# Nanobody variants against molybdopterin converting factor, subunit 2

The target is molybdopterin (MPT) converting factor, subunit 2, from Thermoplasmatales.

Target sequence: MIEFTNDKINKDKIIDSLRSGMAGAIVTFSGTVRSFDETSDNIRALYYEAYIDMAESIIRGIIDDAKSRYNIIDASVSQRLGIIPVGDESIYIAVSAPHRNDAFDACRFIIDRIKTEPPIWKKEIYNDSELWKSDFK

Starting nanobody (VHH), numbered sequentially along the chain: QVQLQESGGGLVQAGGSLRLSCAASGFVEGINVMGWYRQAPGKEREFVAAIVRQGNTYYADSVKGRFTISRDNAKNTVYLQMNSLKPEDTAVYYCAAVIVSSSYSIIYWGQGTQVTVSS

Modelled complex:
Amino acid sequence: MIEFTNDKINKDKIIDSLRSGMAGAIVTFSGTVRSFDETSDNIRALYYEAYIDMAESIIRGIIDDAKSRYNIIDASVSQRLGIIPVGDESIYIAVSAPHRNDAFDACRFIIDRIKTEPPIWKKEIYNDSELWKSDFK
Amino acid sequence: QVQLQESGGGLVQAGGSLRLSCAASGFVEGINVMGWYRQAPGKEREFVAAIVRQGNTYYADSVKGRFTISRDNAKNTVYLQMNSLKPEDTAVYYCAAVIVSSSYSIIYWGQGTQVTVSS
């Protein structure tokens, strides 16, 4: 499943969708918004945008590549868009597999490609007045 | 600014092949993704194929195995090789280029090239 949402990511729903009698492992990755990066230490939120149609097609291809390389049952990617305050998840990835090594390897492969390939970008928000204007798109 | 110029469209019989080209000019150093969309009459524009800066390629399910996207970096040109064409591939094909920076993104479109596949 590939999801773009403006709502808080429903992690329990995602994990439940991956349950299987064939799964010996579910590995997840939570990308969370930090209050700092290499150049800033006062980030209040990130504003995420994407060209959704293109981003979804690329992420589907990344998941298909992971399935061809690793013995996994299924994978799910949820990308939150819009204003995401510090501490919230911007992305959530879940991978189910019969064995844990394939689940770990595929989850790592998927996030590493997603961070560099699809047209998903973010703007840093440094103060509450920008958050107060949150309906700017 | 980026300008995109498509070429290579035309009329072809079902089962035939065409090769589309998209030459990029202007500020090409910032392009992260190049790709192809298509729009048939009365339908929404749909994704066909993309190539990312890193070289990986991606395709819509409807064209997988029949279409191949490639890139010539020296010419800043992407190509779409379309084989085993079907009447449902009839559309205007648009080149797209996406620039992503830390704080913004922009998509540039070409003018489109007509592909017509006769039965």

All structures and binding outcomes here come from computed predictions, not measurements.

## The CDR3 loop

In the binder's Ile107→Asn variant, the predicted interaction with the target is weakened. Ile107 lies against the target's Tyr51 and hydrogen-bonds to it through the backbone. Asn107 still touches Tyr51 but loses that bond, suggesting that a nonpolar side chain helps hold the backbone in position. The starting design remains the current lead.

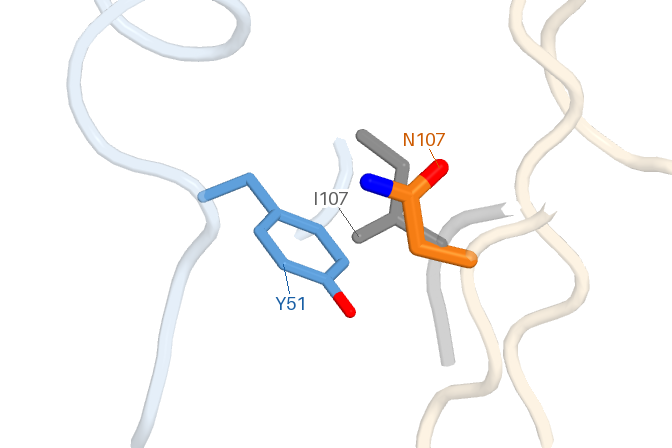
Ile107→Asn beside the target's Tyr51, with the old side chain in gray, the new one in orange and target residues in blue. Dashes in these pictures mark polar contacts in a single prediction; some don't hold up in repeat predictions, and the text doesn't count them.

With Val98→Leu in place, the binder is predicted to roughly match the current lead. Val98 contacts the target's Tyr51 and Met54. The longer leucine keeps Met54 and trades Tyr51 for Pro119, while the binder's Ser102 gains a main-chain hydrogen bond with the target's Lys122. This nonpolar patch seems to accept either aliphatic residue, and valine is retained.

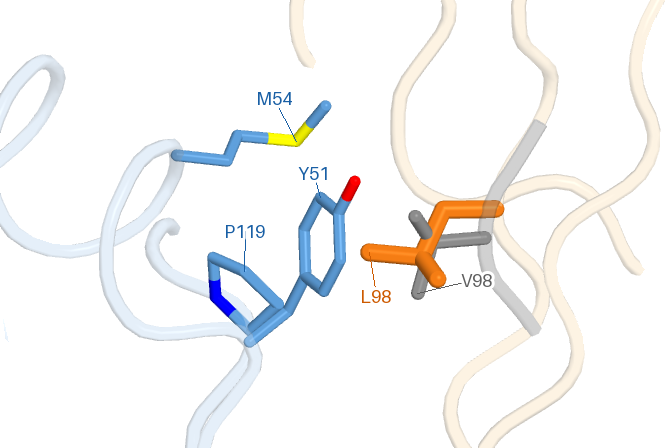
Val98→Leu with the target's Tyr51, Met54 and Pro119.

One would expect the Ser103→Glu variant to bind about as tightly as the current lead. Serine only grazes the target's Lys122 and Lys123, and glutamate does the same while also brushing Trp121. No salt bridge forms despite the complementary charges, and the replacement is not kept.

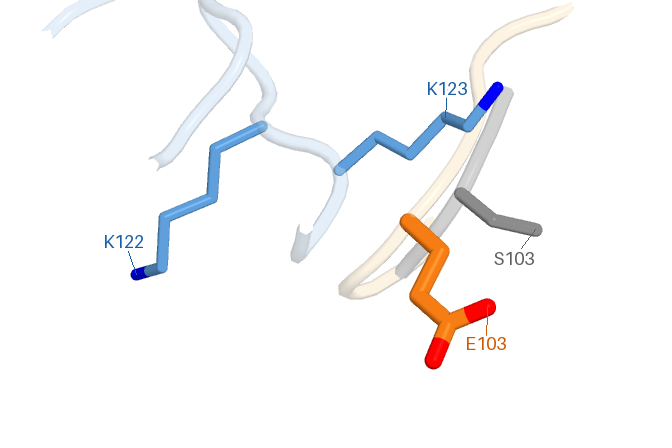
Ser103→Glu with the target's Lys122 and Lys123.

## CDR2 and the target's Glu117

Asn56→Arg/Tyr58→His likely makes a far poorer binder than the current lead, according to the prediction. Asn56 hydrogen-bonds to the target's Glu117. Tyr58 rests on the target's Ile58, Gly61, Ile62 and Glu117 and hydrogen-bonds to Arg113 and Glu117. The variant cannot be placed reliably on the target. Histidine may be too short to span this site and arginine too long to stand in for asparagine, but their effects cannot be separated.

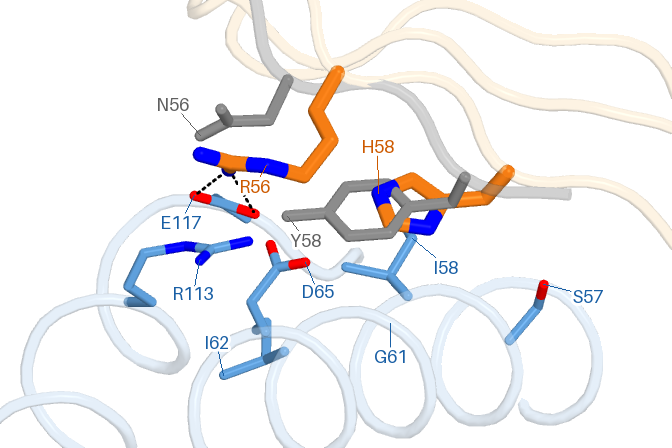
Asn56→Arg/Tyr58→His with target residues including Ile58, Gly61, Ile62, Arg113 and Glu117.

In the Val52→Asp/Asn56→Leu/Ser101→Trp variant, the modelled interaction is greatly weakened. In the current lead, Val52 and Asn56 both touch the target's Glu117, and Ser101 skims its Trp121. No dependable binding arrangement emerges for the variant. Aspartate could repel Glu117, leucine's side chain cannot hydrogen-bond to it, and tryptophan adds considerable bulk, so any of the three may contribute.

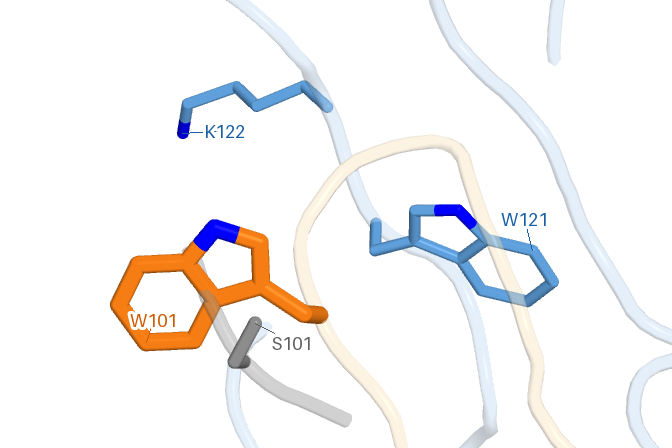
Ser101→Trp near the target's Trp121 and Lys122, with the variant laid onto the current lead's pose.

With Tyr58→Arg/Ser101→Met/Tyr104→Asp in place, the binder is predicted to fall far short of the current lead. Its position on the target becomes uncertain. Ser101 and Tyr104 make only glancing contact with the target's Trp121, so removing the well-seated Tyr58 ring is a plausible cause, though not an isolated one. Arginine would also bring positive charge near the target's Arg113.

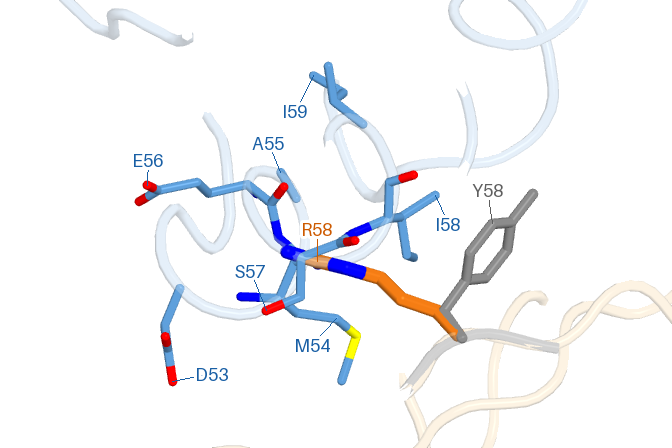
Tyr58→Arg with the target's Asp53 through Ile59, the variant being superposed on the current lead's pose.

One would expect the Tyr58→Phe variant to bind far more weakly than the current lead. Phenylalanine keeps the ring but lacks the hydroxyl that lets tyrosine's side chain hydrogen-bond to the target's Arg113 and Glu117. This small change alone leaves no trustworthy model of the complex, which suggests that a purely nonpolar ring is a poor fit beside these charged residues.

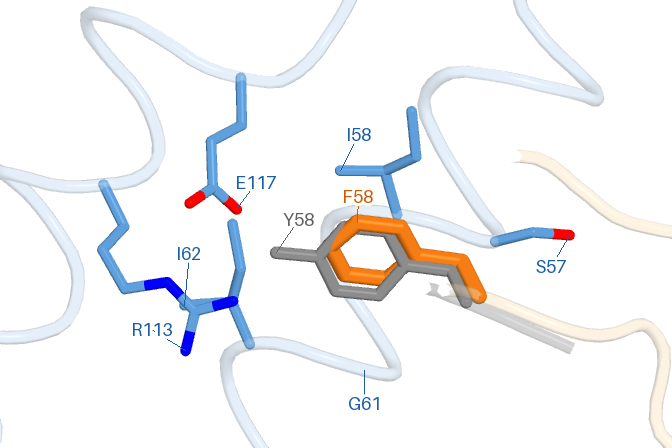
Tyr58→Phe with the target's Ser57, Ile58, Gly61, Ile62, Arg113 and Glu117.

Gln54→His/Asn56→Asp/Ser103→Arg yields a much poorer predicted binder than the current lead. Gln54 hydrogen-bonds to the backbone of the target's Thr116 and Asn56 to its Glu117, while Ser103 is peripheral. The new contacts are unknown because the variant has no well-defined placement. Aspartate would swap a hydrogen-bond donor for a negative charge beside Glu117, histidine may miss Thr116, and arginine would approach the target's lysines. The starting design is still the current lead.

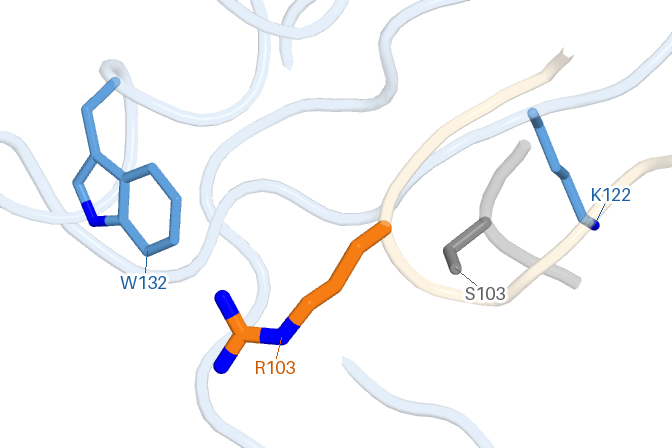
Ser103→Arg with the target's Lys122 and Trp132.

## Around the target's Met54 and Pro119

In the Val33→Ile/Ile106→Val variant, the computed interaction is strengthened. Val33, in CDR1, touches the target's Met54 and Ile58, whereas isoleucine reaches from Met54 to Pro119. Shortening residue 106 removes a marginal contact with the target's Tyr51. The extra carbon at position 33 may fill nonpolar space better, although neither replacement is tested alone. This variant becomes the current lead.

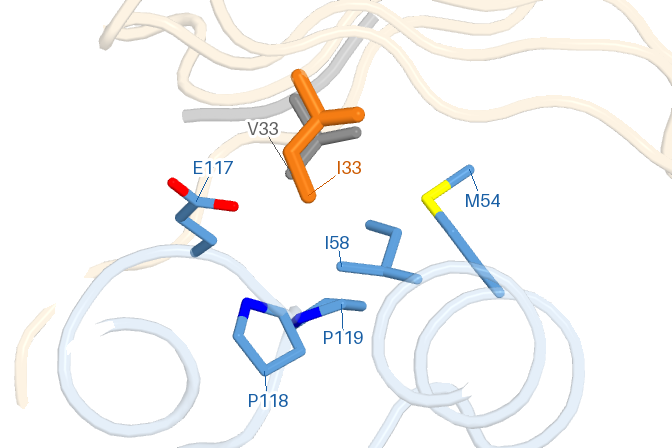
Val33→Ile with the target's Met54, Ile58, Glu117, Pro118 and Pro119.

With Val100→Leu in place, the binder is predicted to outbind the current lead. In that lead Val100 rests only on the target's Pro119, and leucine extends to Trp121, plausibly covering more hydrophobic surface. The binder's Ser105 also gains a backbone hydrogen bond to the target's Tyr51, while its Tyr37 and Asn56 lose packing against Asp53 and Glu117, respectively. Leu100 is carried forward.

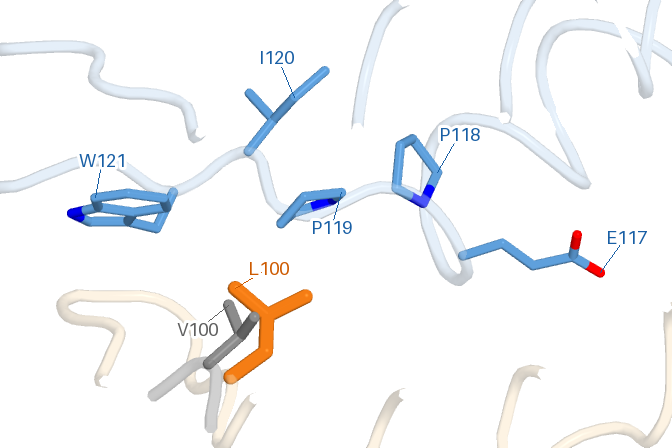
Val100→Leu with the target's Glu117 through Trp121.

One would expect the Val52→Lys/Tyr58→Glu variant to bind much more weakly than the current lead. Val52 lies against the target's Glu117, with which lysine could in principle pair, but the modelled complex is too uncertain to show this. Glutamate at position 58 would remove the ring from the target's helix and add negative charge near Glu117. Either replacement could be responsible, and neither is kept.

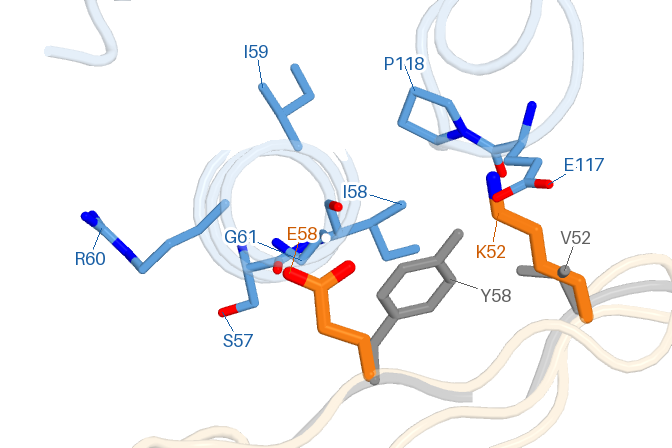
Val52→Lys/Tyr58→Glu, overlaid on the current lead's pose, with the target's Ser57 through Gly61, Glu117 and Pro118.

Val98→Ser is predicted to make a far poorer binder than the current lead. Valine sits against the target's Tyr51 and Met54, and with serine the nanobody finds no convincing position. Since leucine is tolerated here in the starting design, the site probably needs nonpolar bulk that a small polar side chain cannot supply.

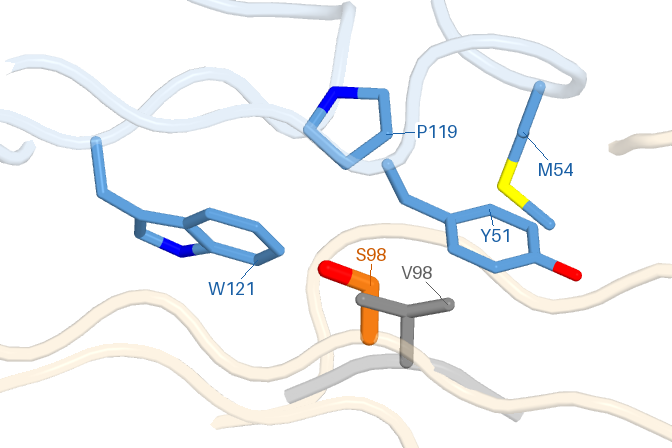
Val98→Ser with the target's Tyr51, Met54, Pro119 and Trp121.

## The target's helix face and the edge near Trp121

In the Tyr58→Ser/Ser103→Phe variant, the predicted interaction is weakened. Ser58 touches the target's Ser57 and Ile58 but gives up tyrosine's contacts with Gly61 and Ile62 and its hydrogen bonds to Arg113 and Glu117. Phe103, like serine, only brushes the target's strand around Lys122. The binder's Tyr37 gains packing against the target's Asp53 and loses a hydrogen bond to the Met54 backbone. The lost tyrosine contacts fit the decline, but do not explain why it is milder than with Tyr58→Phe.

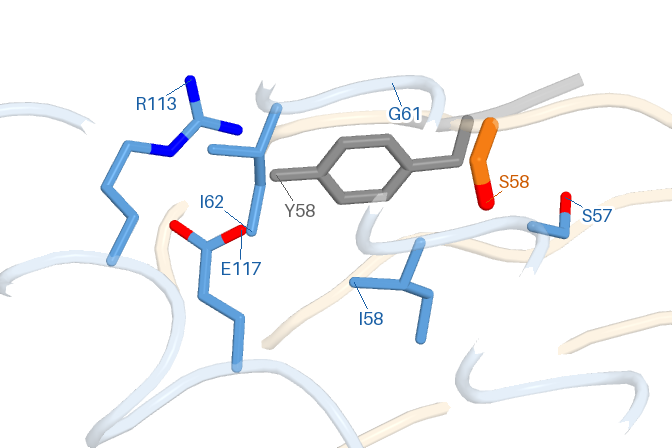
Tyr58→Ser with the target's Ser57, Ile58, Gly61, Ile62, Arg113 and Glu117.

With Ile33→Met/Ser103→Tyr/Ser105→Ile in place, the binder is predicted to underperform the current lead by a wide margin. Met33 keeps the target's Met54 but exchanges Pro119 for Ile58, and Tyr103 settles against Lys123. Ile105 keeps the target's Trp121 and adds Pro119, but loses serine's packing and backbone hydrogen bond with Tyr51. That target residue also loses its contact with the binder's Val98 and its bond to Ile107. This retreat from Tyr51 may outweigh the new contacts of the binder's Gln54 and Tyr58 with the target's Thr116 and Glu117.

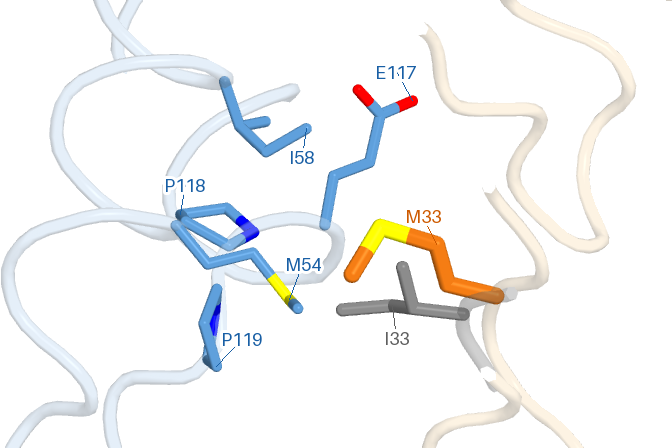
Ile33→Met with the target's Met54, Ile58, Glu117, Pro118 and Pro119.

One would expect the Leu100→Val/Ser105→Gly/Val106→Ile variant to bind more tightly than the current lead. Val100 here reaches the target's Pro119 and Trp121, as leucine does, and residue 106 still only skims Tyr51. Gly105 gives up serine's packing against Tyr51 and Trp121 but keeps the backbone hydrogen bond, and the binder's Tyr58 regains packing against the target's Glu117. Glycine may let the loop settle more comfortably, though the contacts do not clearly explain the gain. All three replacements pass into the current lead.

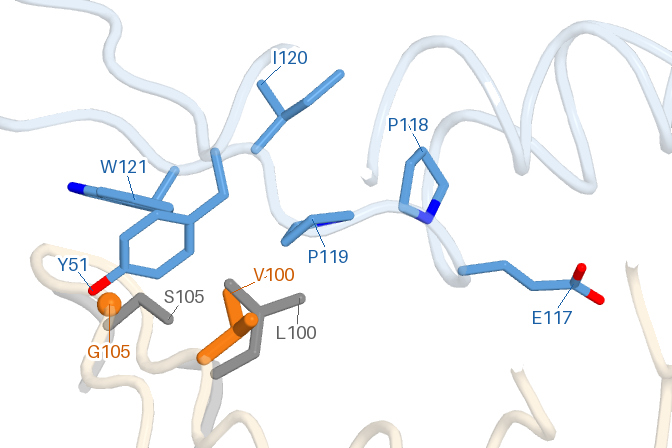
Leu100→Val/Ser105→Gly with the target's Tyr51 and Glu117 through Trp121.

## CDR1 and its surroundings

Ile33→Trp/Tyr104→Met gives a far poorer predicted binder than the current lead. Ile33 now contacts the target's Met54, Ile58 and Pro119, whereas tryptophan misses Pro119. Residue 104 hardly engages the target's Trp121 in either form. The large, rigid indole may fit this space poorly, although an effect of Met104 on the loop cannot be excluded.

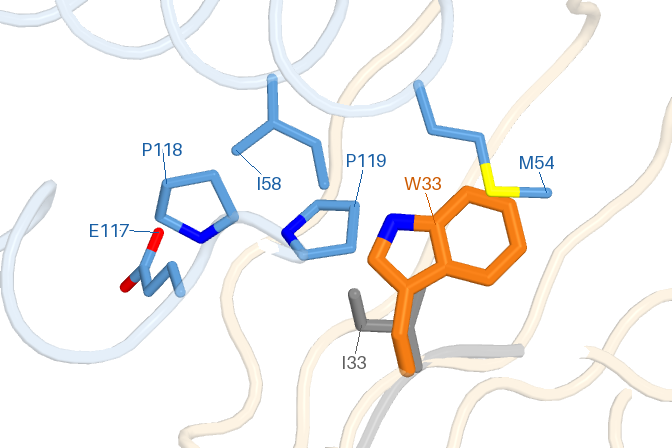
Ile33→Trp with the target's Met54, Ile58, Glu117, Pro118 and Pro119.

In the Ile33→Arg/Gln54→Arg variant, the computed interaction is sharply weakened. Ile33 occupies a nonpolar site, while Gln54 in the current lead only grazes the target's Thr116 and Glu117. The variant has no reliable bound geometry. Burying a charge among the target's Met54, Ile58 and Pro119 would probably be costly, but the two replacements are not separated, and neither is kept.

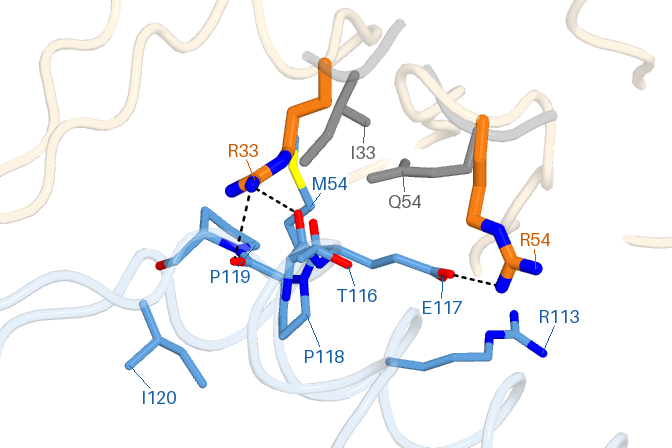
Ile33→Arg/Gln54→Arg with the target's Met54, Arg113 and Thr116 through Ile120.

## The complete interface

The best design overall is the Leu100→Val/Ser105→Gly/Val106→Ile variant. With positions 100 and 106 back at their starting residues, it differs from the start only by Val33→Ile/Ser105→Gly. It is predicted to bind far better than the start, and its interface is modelled with confidence.

Final sequence: QVQLQESGGGLVQAGGSLRLSCAASGFVEGINIMGWYRQAPGKEREFVAAIVRQGNTYYADSVKGRFTISRDNAKNTVYLQMNSLKPEDTAVYYCAAVIVSSSYGIIYWGQGTQVTVSS

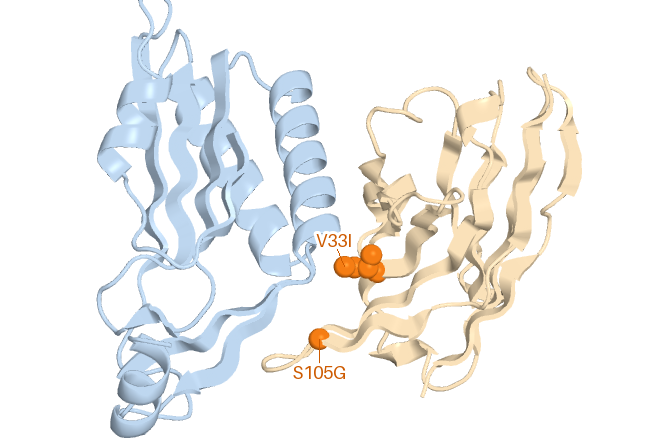
The final complex, with the target in pale blue, the binder in pale orange and the side chains that differ from the start as orange spheres.

The predictions favor a binder that covers the target's Tyr51, Met54, Ile58, Pro119 and Trp121 with medium-sized aliphatic side chains: isoleucine at 33 and 107, valine or leucine at 98, and either of those two at 100, depending on the surrounding residues. They also favor CDR3 backbone hydrogen bonds, from residues 105 and 107 to the target's Tyr51 and from Ser102 to its Lys122, with a small residue such as glycine at 105.

In CDR2, the clearest preference is for tyrosine at 58, which both lies on the target's helix and hydrogen-bonds to its Arg113 and Glu117. The binder's Val52 and Asn56 support it at Glu117, although neither is varied alone. Framework residues, left unchanged throughout, complete the interface: Tyr37 meets the target's Asp53 and Met54, Phe47 rests on its Ser57, and Lys64 forms a salt bridge with its Asp64.

The predictions disfavor replacing Tyr58, even with phenylalanine, and putting small polar residues at 98 or 107. Combined replacements also argue, less directly, against charges at 52 and 56 and against long, bulky or charged side chains at 33. Adding a negative charge at the peripheral position 103 brings no predicted benefit.